Designing a nanobody against a Rhizobium DUF982 protein

The target is a DUF982 domain-containing protein from Rhizobium, possibly one domain of it, and the binder is a nanobody.

Target sequence: MNQERVEFSEFILWEVPVFIRIGSGVRETIDGPREALEHLLNRWPAERGQQYESAKAACRLSVQHYGSLEEARDSFLSAAREAGVLA

Starting nanobody: QVQLQESGGGLVQAGSSLRLACAATGSGIELGPAGWYRQAPGKQRGMVAIITSGSSTKYADSVKGRFTISRDNAKNTVYLQMNSLKPEDTATYYCHARIIFDGTNEITVGNYWGQGTQVTVSS

The predicted pose of the binder on its target:
Amino acid sequence: MNQERVEFSEFILWEVPVFIRIGSGVRETIDGPREALEHLLNRWPAERGQQYESAKAACRLSVQHYGSLEEARDSFLSAAREAGVLA
Amino acid sequence: QVQLQESGGGLVQAGSSLRLACAATGSGIELGPAGWYRQAPGKQRGMVAIITSGSSTKYADSVKGRFTISRDNAKNTVYLQMNSLKPEDTATYYCHARIIFDGTNEITVGNYWGQGTQVTVSS
Repeated sequence: MNQERVEFSEFILWEVPVFIRIGSGVRETIDGPREALEHLLNRWPAERGQQYESAKAACRLSVQHYGSLEEARDSFLSAAREAGVLA
Repeated sequence: QVQLQESGGGLVQAGSSLRLACAATGSGIELGPAGWYRQAPGKQRGMVAIITSGSSTKYADSVKGRFTISRDNAKNTVYLQMNSLKPEDTATYYCHARIIFDGTNEITVGNYWGQGTQVTVSS
């Protein structure tokens, strides 16, 4: 059995996505730091703490091809947990 | 078992349109990032269009402005709308997708290919 590997490198994707739900909205699948950053900057709940700021910084670095993808994912998970949006 | 099933191919005249669909079927699955690839005889398989779960897209230069990739998450389906078809678009078109399994204790992701659908554009 062979599942051919496909490269999505131009999108900078996590192997495992993060699921979030903002308010009563639909559950959203976040594939990587670019989508995560868009949510943090434009659609995040108003109560914002230290995990929110750390996630923004880590995701911004990942979008610029710096830092660890796994560290950005972990930071985003922590921010989502802090904000109560982890689904 | 997870399957990707392509449909919508056929034989058409240059200038025509076709819409390909790729449906993911299986229990407990969700369609993740996906794309369409094509392979003409004697050539390597090449990217045509790709789309993320959040609907960010990228296209090969040769199809920009003519082809549109889209997705319907409720149906676990990705589409390729192909307009202004040219003989150079003749190929077997393959769907690829990452499929997300949200199991009891962990999320896993697999990569899958469809069997391909033939598109033939005659002049």

The site is mostly loop, with adjoining strand and helix. On the target, Phe8, Phe11, Leu13, Val16, Pro17 and Phe19 offer nonpolar surface, bordered by charged residues such as Arg27, Asp31 and Glu35. Numbering is sequential along each chain, rather than by an antibody scheme.

All structures and binding changes here are computed, and none is confirmed by measurement. Every substitution is in the binder, and each variant is compared with the baseline, the best design so far.

1. Binder Ser56, in CDR2, rests against target Phe11. Could aspartate in its place boost affinity? Prediction: No, binding likely stays level, and the baseline stands. Asp56 still touches Phe11 but brings a negative charge near target Glu35, and binder Arg45 loses its salt bridge to target Glu4. Neither seems to cost much.

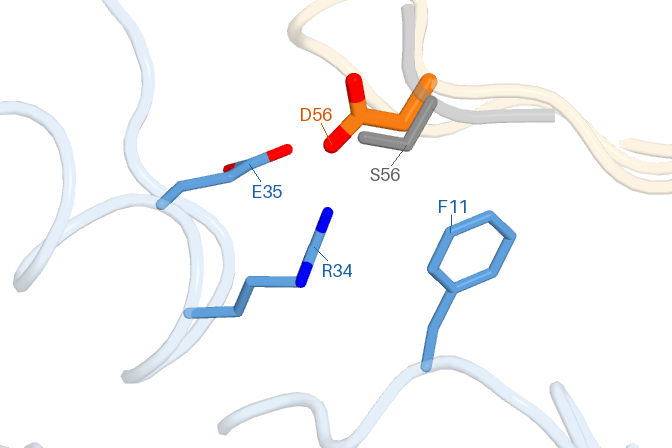
Aspartate in place of Ser56 near target Phe11, Arg34 and Glu35, with the old side chain gray, the new one orange and target residues blue. The close-ups each come from a single predicted structure, whose polar contacts are dashed; the description keeps to bonds found in a majority of the models.

2. Pro33, in CDR1, sits against target Phe8, Leu13 and Asp31, while the backbone of Asn111, in CDR3, hydrogen-bonds to target Gln3. Do lysine in place of Pro33 and isoleucine in place of Asn111 loosen the binder's hold? Prediction: Yes, the hold is reduced. No reliable binding arrangement emerges. A long, charged lysine may suit proline's largely nonpolar niche poorly, though either substitution could be responsible.

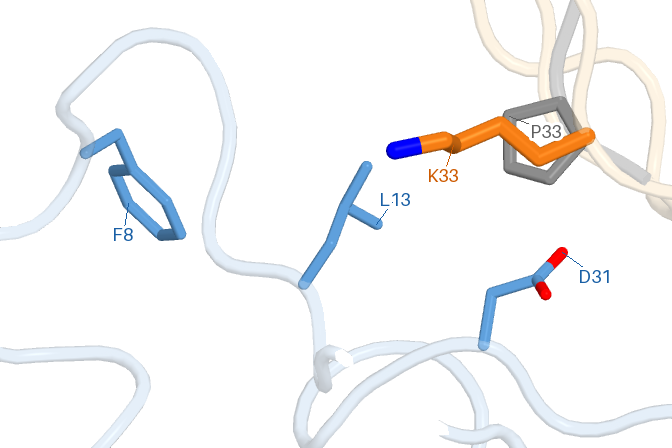
Lysine in place of Pro33, with target Phe8, Leu13 and Asp31.

3. With threonine in place of that same Pro33, and phenylalanine in place of CDR3's Tyr112, which has no lasting target contact, is the variant a weaker or stronger partner? Prediction: Weaker, it appears. Again the complex cannot be modelled with confidence. Both variants lacking Pro33 suffer, suggesting that its compact, rigid ring matters, although neither isolates it.

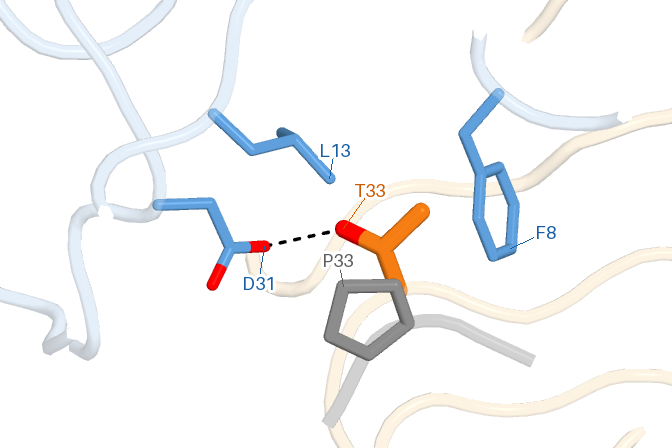
Threonine in place of Pro33, with target Phe8, Leu13 and Asp31.

4. In CDR3, Thr104 makes no steady contact, and Asn111 has its backbone bond to target Gln3. With serine in place of Thr104 and aspartate in place of Asn111, is binding more or less tight? Prediction: Apparently neither, so the baseline stays. Ser104 remains free, while Asp111 bonds through its backbone to target Asn2 and Gln3 and leans on Arg5. These contacts with the target's N-terminal tail seem to add little.

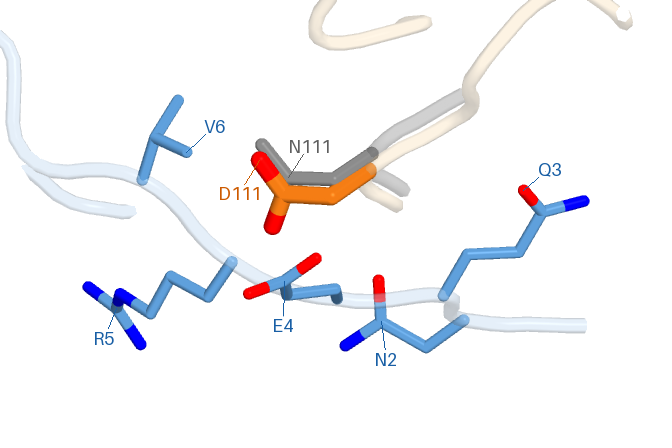
Aspartate in place of Asn111, with target Asn2 through Val6.

5. Ser53, in CDR2, touches target Thr29 and hydrogen-bonds to Asp31 through both side chain and backbone. Arg98, in CDR3, lies against target Phe8 and bonds to the Trp14 backbone. Do glycine in place of Ser53 and glutamine in place of Arg98 favour or disfavour binding? Prediction: They strongly disfavour it. No dependable docking remains. Glycine lacks the hydroxyl and glutamine lacks arginine's reach and charge, so two anchors may be lost together.

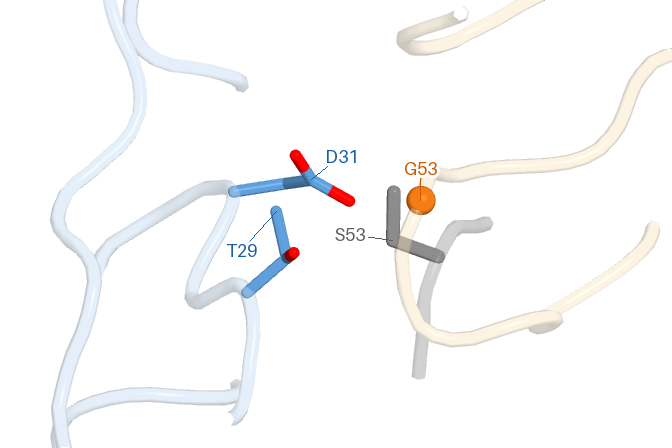
Glycine in place of Ser53, with target Thr29 and Asp31.

6. In CDR2, Ile50 contacts target Phe8 and Phe11, and Ser56 contacts Phe11. Is binding impaired by leucine in place of Ile50 and proline in place of Ser56? Prediction: No, it is preserved, and the baseline is unchanged. Both newcomers keep those contacts, though binder Arg45 loses its bridge to target Glu4. The aromatic patch seems to accept either branched hydrocarbon at position 50.

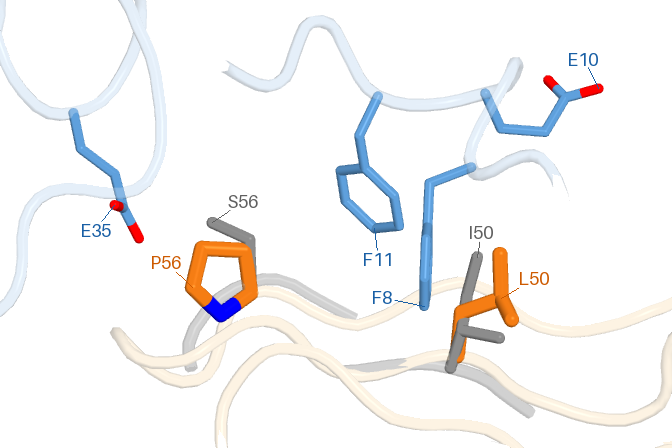
Leucine in place of Ile50 and proline in place of Ser56, with target Phe8, Glu10, Phe11 and Glu35.

7. Ser56 touches target Phe11, and Ile107, in CDR3, touches target Val16 and Phe19. Could arginine in place of Ser56 and valine in place of Ile107 boost affinity? Prediction: Yes, they likely do, and this variant becomes the baseline. Arg56 lies along target Phe11 and Arg34 and forms a salt bridge with Glu35, which loses its hydrogen bond to binder Thr52. Val107 keeps isoleucine's contacts. The bridge plausibly outweighs repulsion from Arg34, but the substitutions are not tested separately.

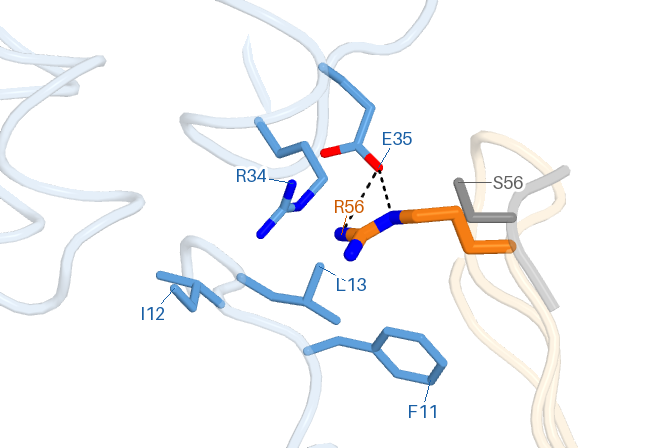
Arginine in place of Ser56, with target Phe11, Ile12, Leu13, Arg34 and Glu35.

8. In CDR2, Thr52 now touches target Phe11 and Leu13, while Lys58 touches Phe11 and forms a salt bridge with Glu10. Do lysine in place of Thr52 and tryptophan in place of Lys58 weaken the hold? Prediction: Yes, greatly. The binder finds no convincing placement. Two larger side chains may crowd the surface around Phe11, though that is conjecture.

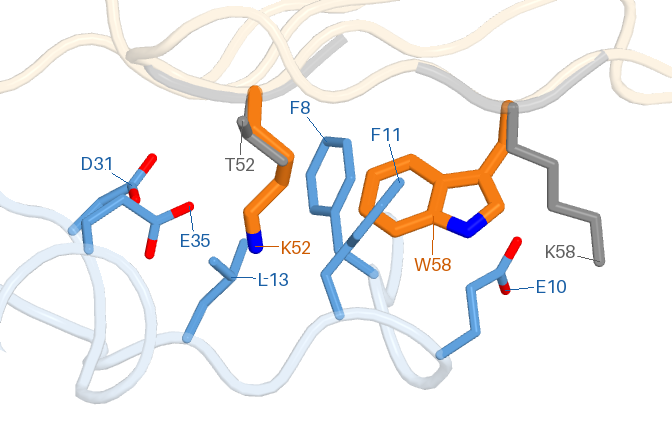
Lysine in place of Thr52 and tryptophan in place of Lys58, overlaid on the baseline's pose, with target Phe8, Glu10, Phe11, Leu13, Asp31 and Glu35.

9. Asn111 currently hydrogen-bonds to target Asn2 and Gln3 and rests on Arg5. Does arginine in its place make a weaker or stronger partner? Prediction: Much stronger, it appears, and this is the new baseline. Arg111 gives up the tail for a salt bridge with target Glu15, while binder Arg98 gains contact with target Leu13 and regains its bond to the Trp14 backbone. This lone substitution suggests that a long cation reaching the acidic loop is worth more than the tail contacts.

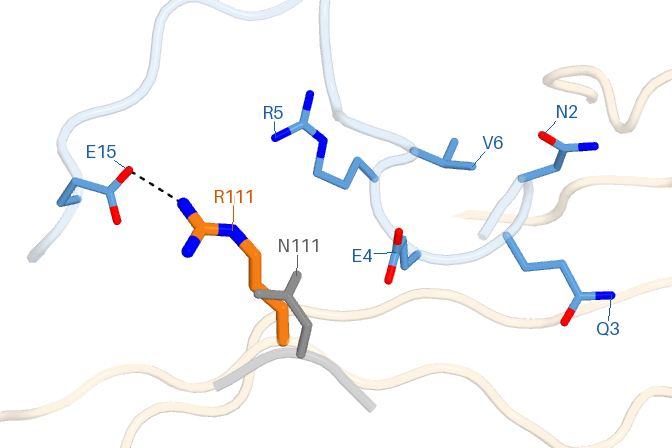
Arginine in place of Asn111, with target Asn2 through Val6 and Glu15.

10. With glutamate in place of Arg111, the partner of target Glu15, is binding more or less tight? Prediction: Far less, it seems. Glu111 merely leans on target Arg5, and binder Arg98 loses its Leu13 and Trp14 contacts. Since aspartate was about as good as asparagine here, losing arginine's bridge probably matters more than adding a negative charge.

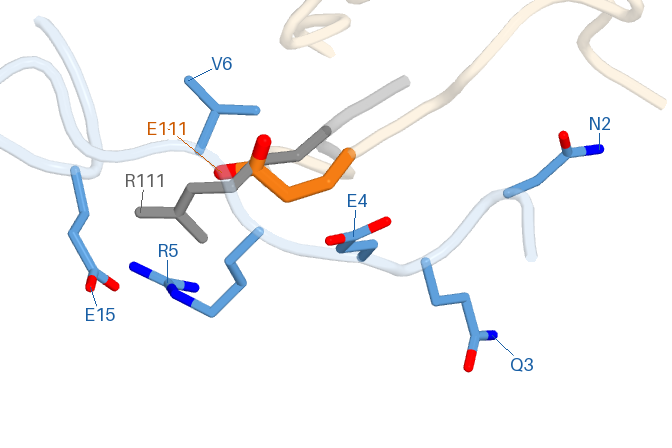
Glutamate in place of Arg111, with target Asn2 through Val6 and Glu15.

11. Lys58 now touches only target Phe11, and Thr104 has no regular partner. Do asparagine in place of Lys58 and proline in place of Thr104 favour or disfavour binding? Prediction: They favour it, and both join the baseline. Asn58 rests against target Glu10, while Pro104 stays clear of the target. Proline might stiffen CDR3, but the contacts offer no clear explanation.

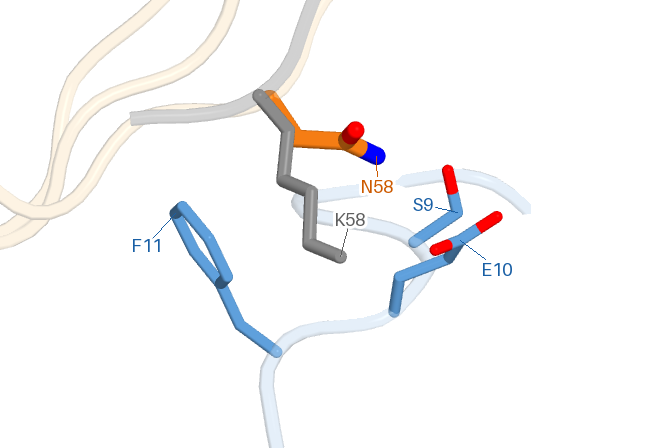
Asparagine in place of Lys58, with target Ser9, Glu10 and Phe11.

12. Glu30, in CDR1, forms a salt bridge with target Arg27 and a hydrogen bond with Thr29. In this baseline Arg111 bridges both target Glu7 and Glu15. Is binding impaired by glutamine in place of Glu30 and glutamate in place of Arg111? Prediction: Yes, severely. Gln30 still hydrogen-bonds to both partners, but Glu111 bonds only to the target's Val6 backbone, and binder His96 and Arg98 let go of Glu7. Reversing the charge at 111 is costly by itself, so glutamine's share is unknown.

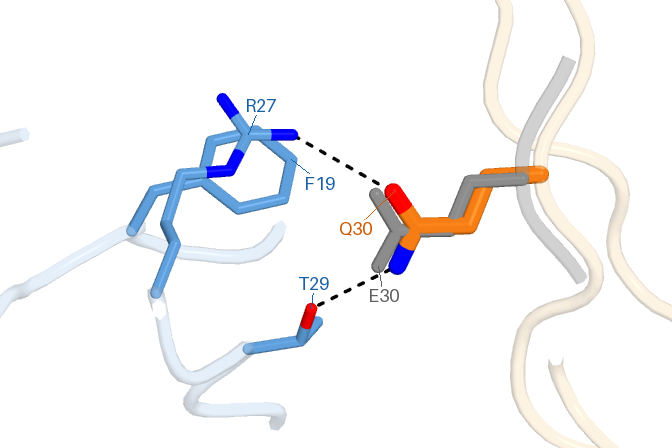
Glutamine in place of Glu30, with target Phe19, Arg27 and Thr29.

13. Gly28, in CDR1, has no steady contact, whereas Arg111 holds two target glutamates. Could asparagine in place of Gly28, with glutamate in place of Arg111, boost affinity? Prediction: No, binding likely falls sharply. Asn28 finds no partner, Glu111 turns to target Arg5 and Val6, and His96 and Arg98 again release target Glu7. Arg111 appears to support a whole network around these acids.

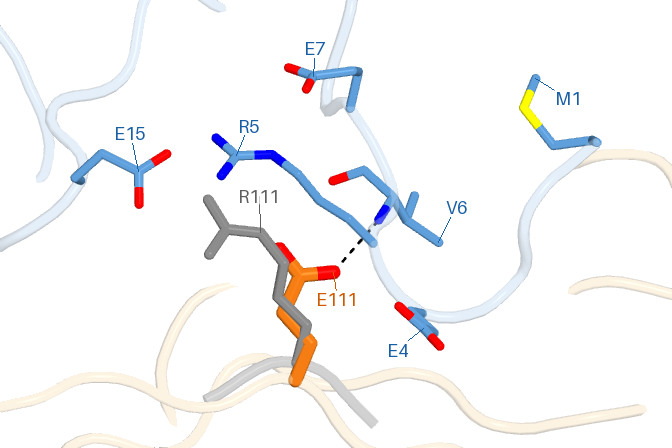
Glutamate in place of Arg111, with target Met1, Glu4 through Glu7, and Glu15.

14. Binder Gly35, in CDR1, just grazes target Phe8, and Val107 sits on target Val16 and Phe19. Do methionine in place of Gly35 and leucine in place of Val107 reduce the hold? Prediction: Yes, drastically. The binder shifts: Met35 makes no lasting contact, Leu107 keeps only Phe19, and binder Pro33 leaves Phe8. Glycine may provide room that methionine fills, although leucine's different shape could contribute.

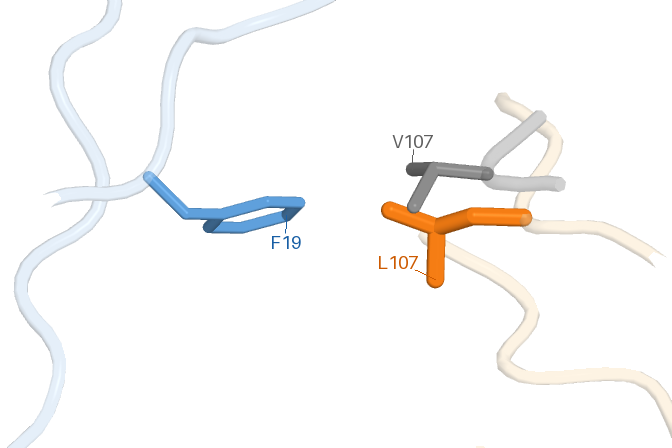
Leucine in place of Val107 beside target Phe19, with the old binder overlaid on the variant's pose.

15. In CDR2, Gly54 brushes target Asp31 and Asn58 touches target Glu10. Do lysine in place of Gly54 and glutamine in place of Asn58 make a weaker or stronger partner? Prediction: Weaker, it appears. Yet Lys54 forms a salt bridge with target Glu28 and touches Glu35, while Gln58 reaches Glu10 and Phe11. Repulsion from nearby target Arg43, or the loss of glycine's backbone freedom, may outweigh these additions.

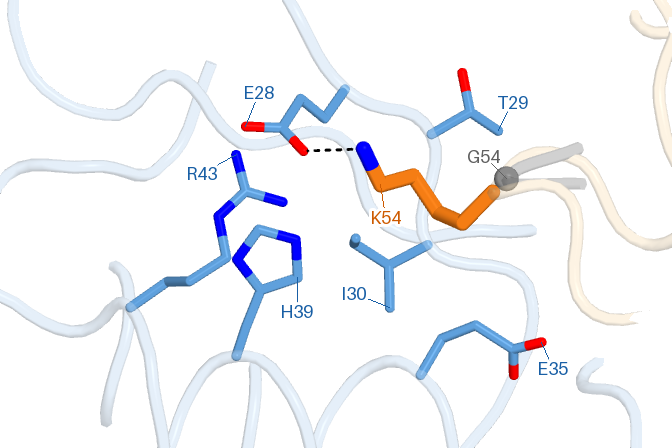
Lysine in place of Gly54, with target Glu28, Thr29, Ile30, Glu35, His39 and Arg43.

16. Val109, in CDR3, rests on target Val16. With isoleucine in its place, is binding more or less tight? Prediction: Apparently neither, and valine stays. Ile109 makes the same contact, while binder Arg98 loses its bond to target Trp14. The extra carbon seems to buy nothing.

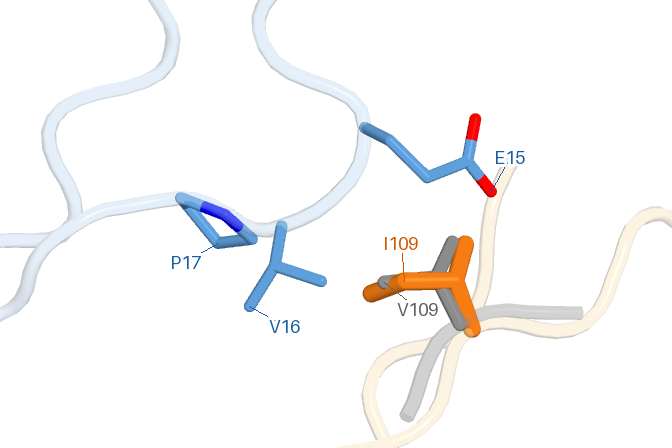
Isoleucine in place of Val109, with target Glu15, Val16 and Pro17.

17. Thr52 touches target Phe11, and His96, in CDR3, hydrogen-bonds to target Glu7 and lies against Phe8. Do lysine in place of Thr52 and arginine in place of His96 favour or disfavour binding? Prediction: They disfavour it. Lys52 forms a salt bridge with target Glu35 and Arg96 with Glu7, but binder Arg56 comes off Phe11. Both acids already have arginine partners, so additional cations may simply compete.

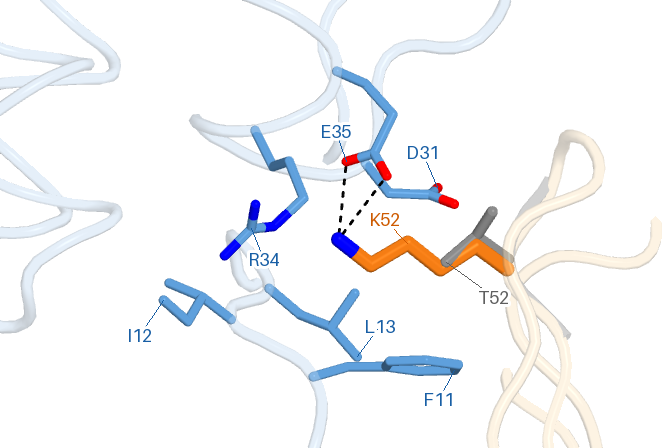
Lysine in place of Thr52, with target Phe11, Ile12, Leu13, Asp31, Arg34 and Glu35.

18. Ser53 bonds twice to target Asp31, and Arg56 lies on target Phe11 and Arg34 while bridging Glu35. Is binding impaired by histidine in place of Ser53 and isoleucine in place of Arg56? Prediction: Yes, greatly. His53 keeps the backbone bond and its touch on target Thr29 but loses the side-chain bond, while Ile56 scarcely reaches arginine's partners. Both losses probably contribute.

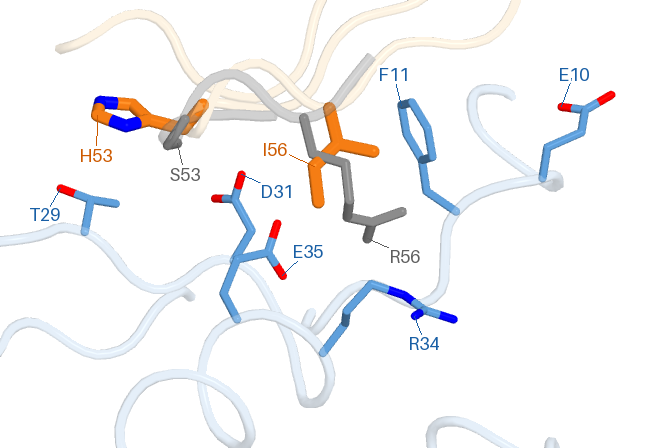
Histidine in place of Ser53 and isoleucine in place of Arg56, with target Glu10, Phe11, Thr29, Asp31, Arg34 and Glu35.

The best design is variant 11, carrying Arg56, Asn58, Pro104, Val107 and Arg111. It is predicted to bind far better than the start, with a confidently modelled interface.

Final nanobody: QVQLQESGGGLVQAGSSLRLACAATGSGIELGPAGWYRQAPGKQRGMVAIITSGSRTNYADSVKGRFTISRDNAKNTVYLQMNSLKPEDTATYYCHARIIFDGPNEVTVGRYWGQGTQVTVSS

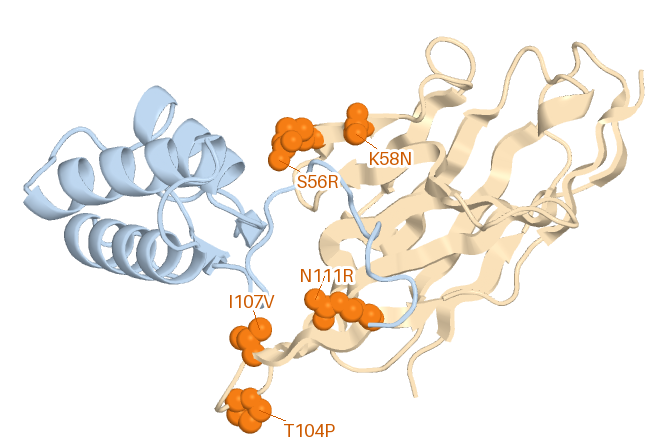
The final complex, with the target pale blue, the binder pale orange and the side chains that differ from the start as orange spheres.

What does this target want? The predictions favour long, positive side chains at its acidic patches: most clearly binder Arg111 at target Glu7 and Glu15, supported by His96 and Arg98, and probably Arg56 at target Glu35. They favour compact nonpolar residues on its hydrophobic surface, with binder Pro33 and Ile50 around target Phe8, Leu13 and Phe11, and Ile100, Val107 and Val109 over Val16, Pro17 and Phe19. The best design also keeps a small hydroxyl at binder position 53 for target Asp31, and binder Glu30 and Asp102 for target Arg27.

The predictions argue against glutamate in place of Arg111. Less certainly, because these substitutions come in pairs, they discourage replacing binder Pro33 or Ser53, adding bulk at Gly35, Thr52 or Gly54, and crowding more cations onto acids that already have partners.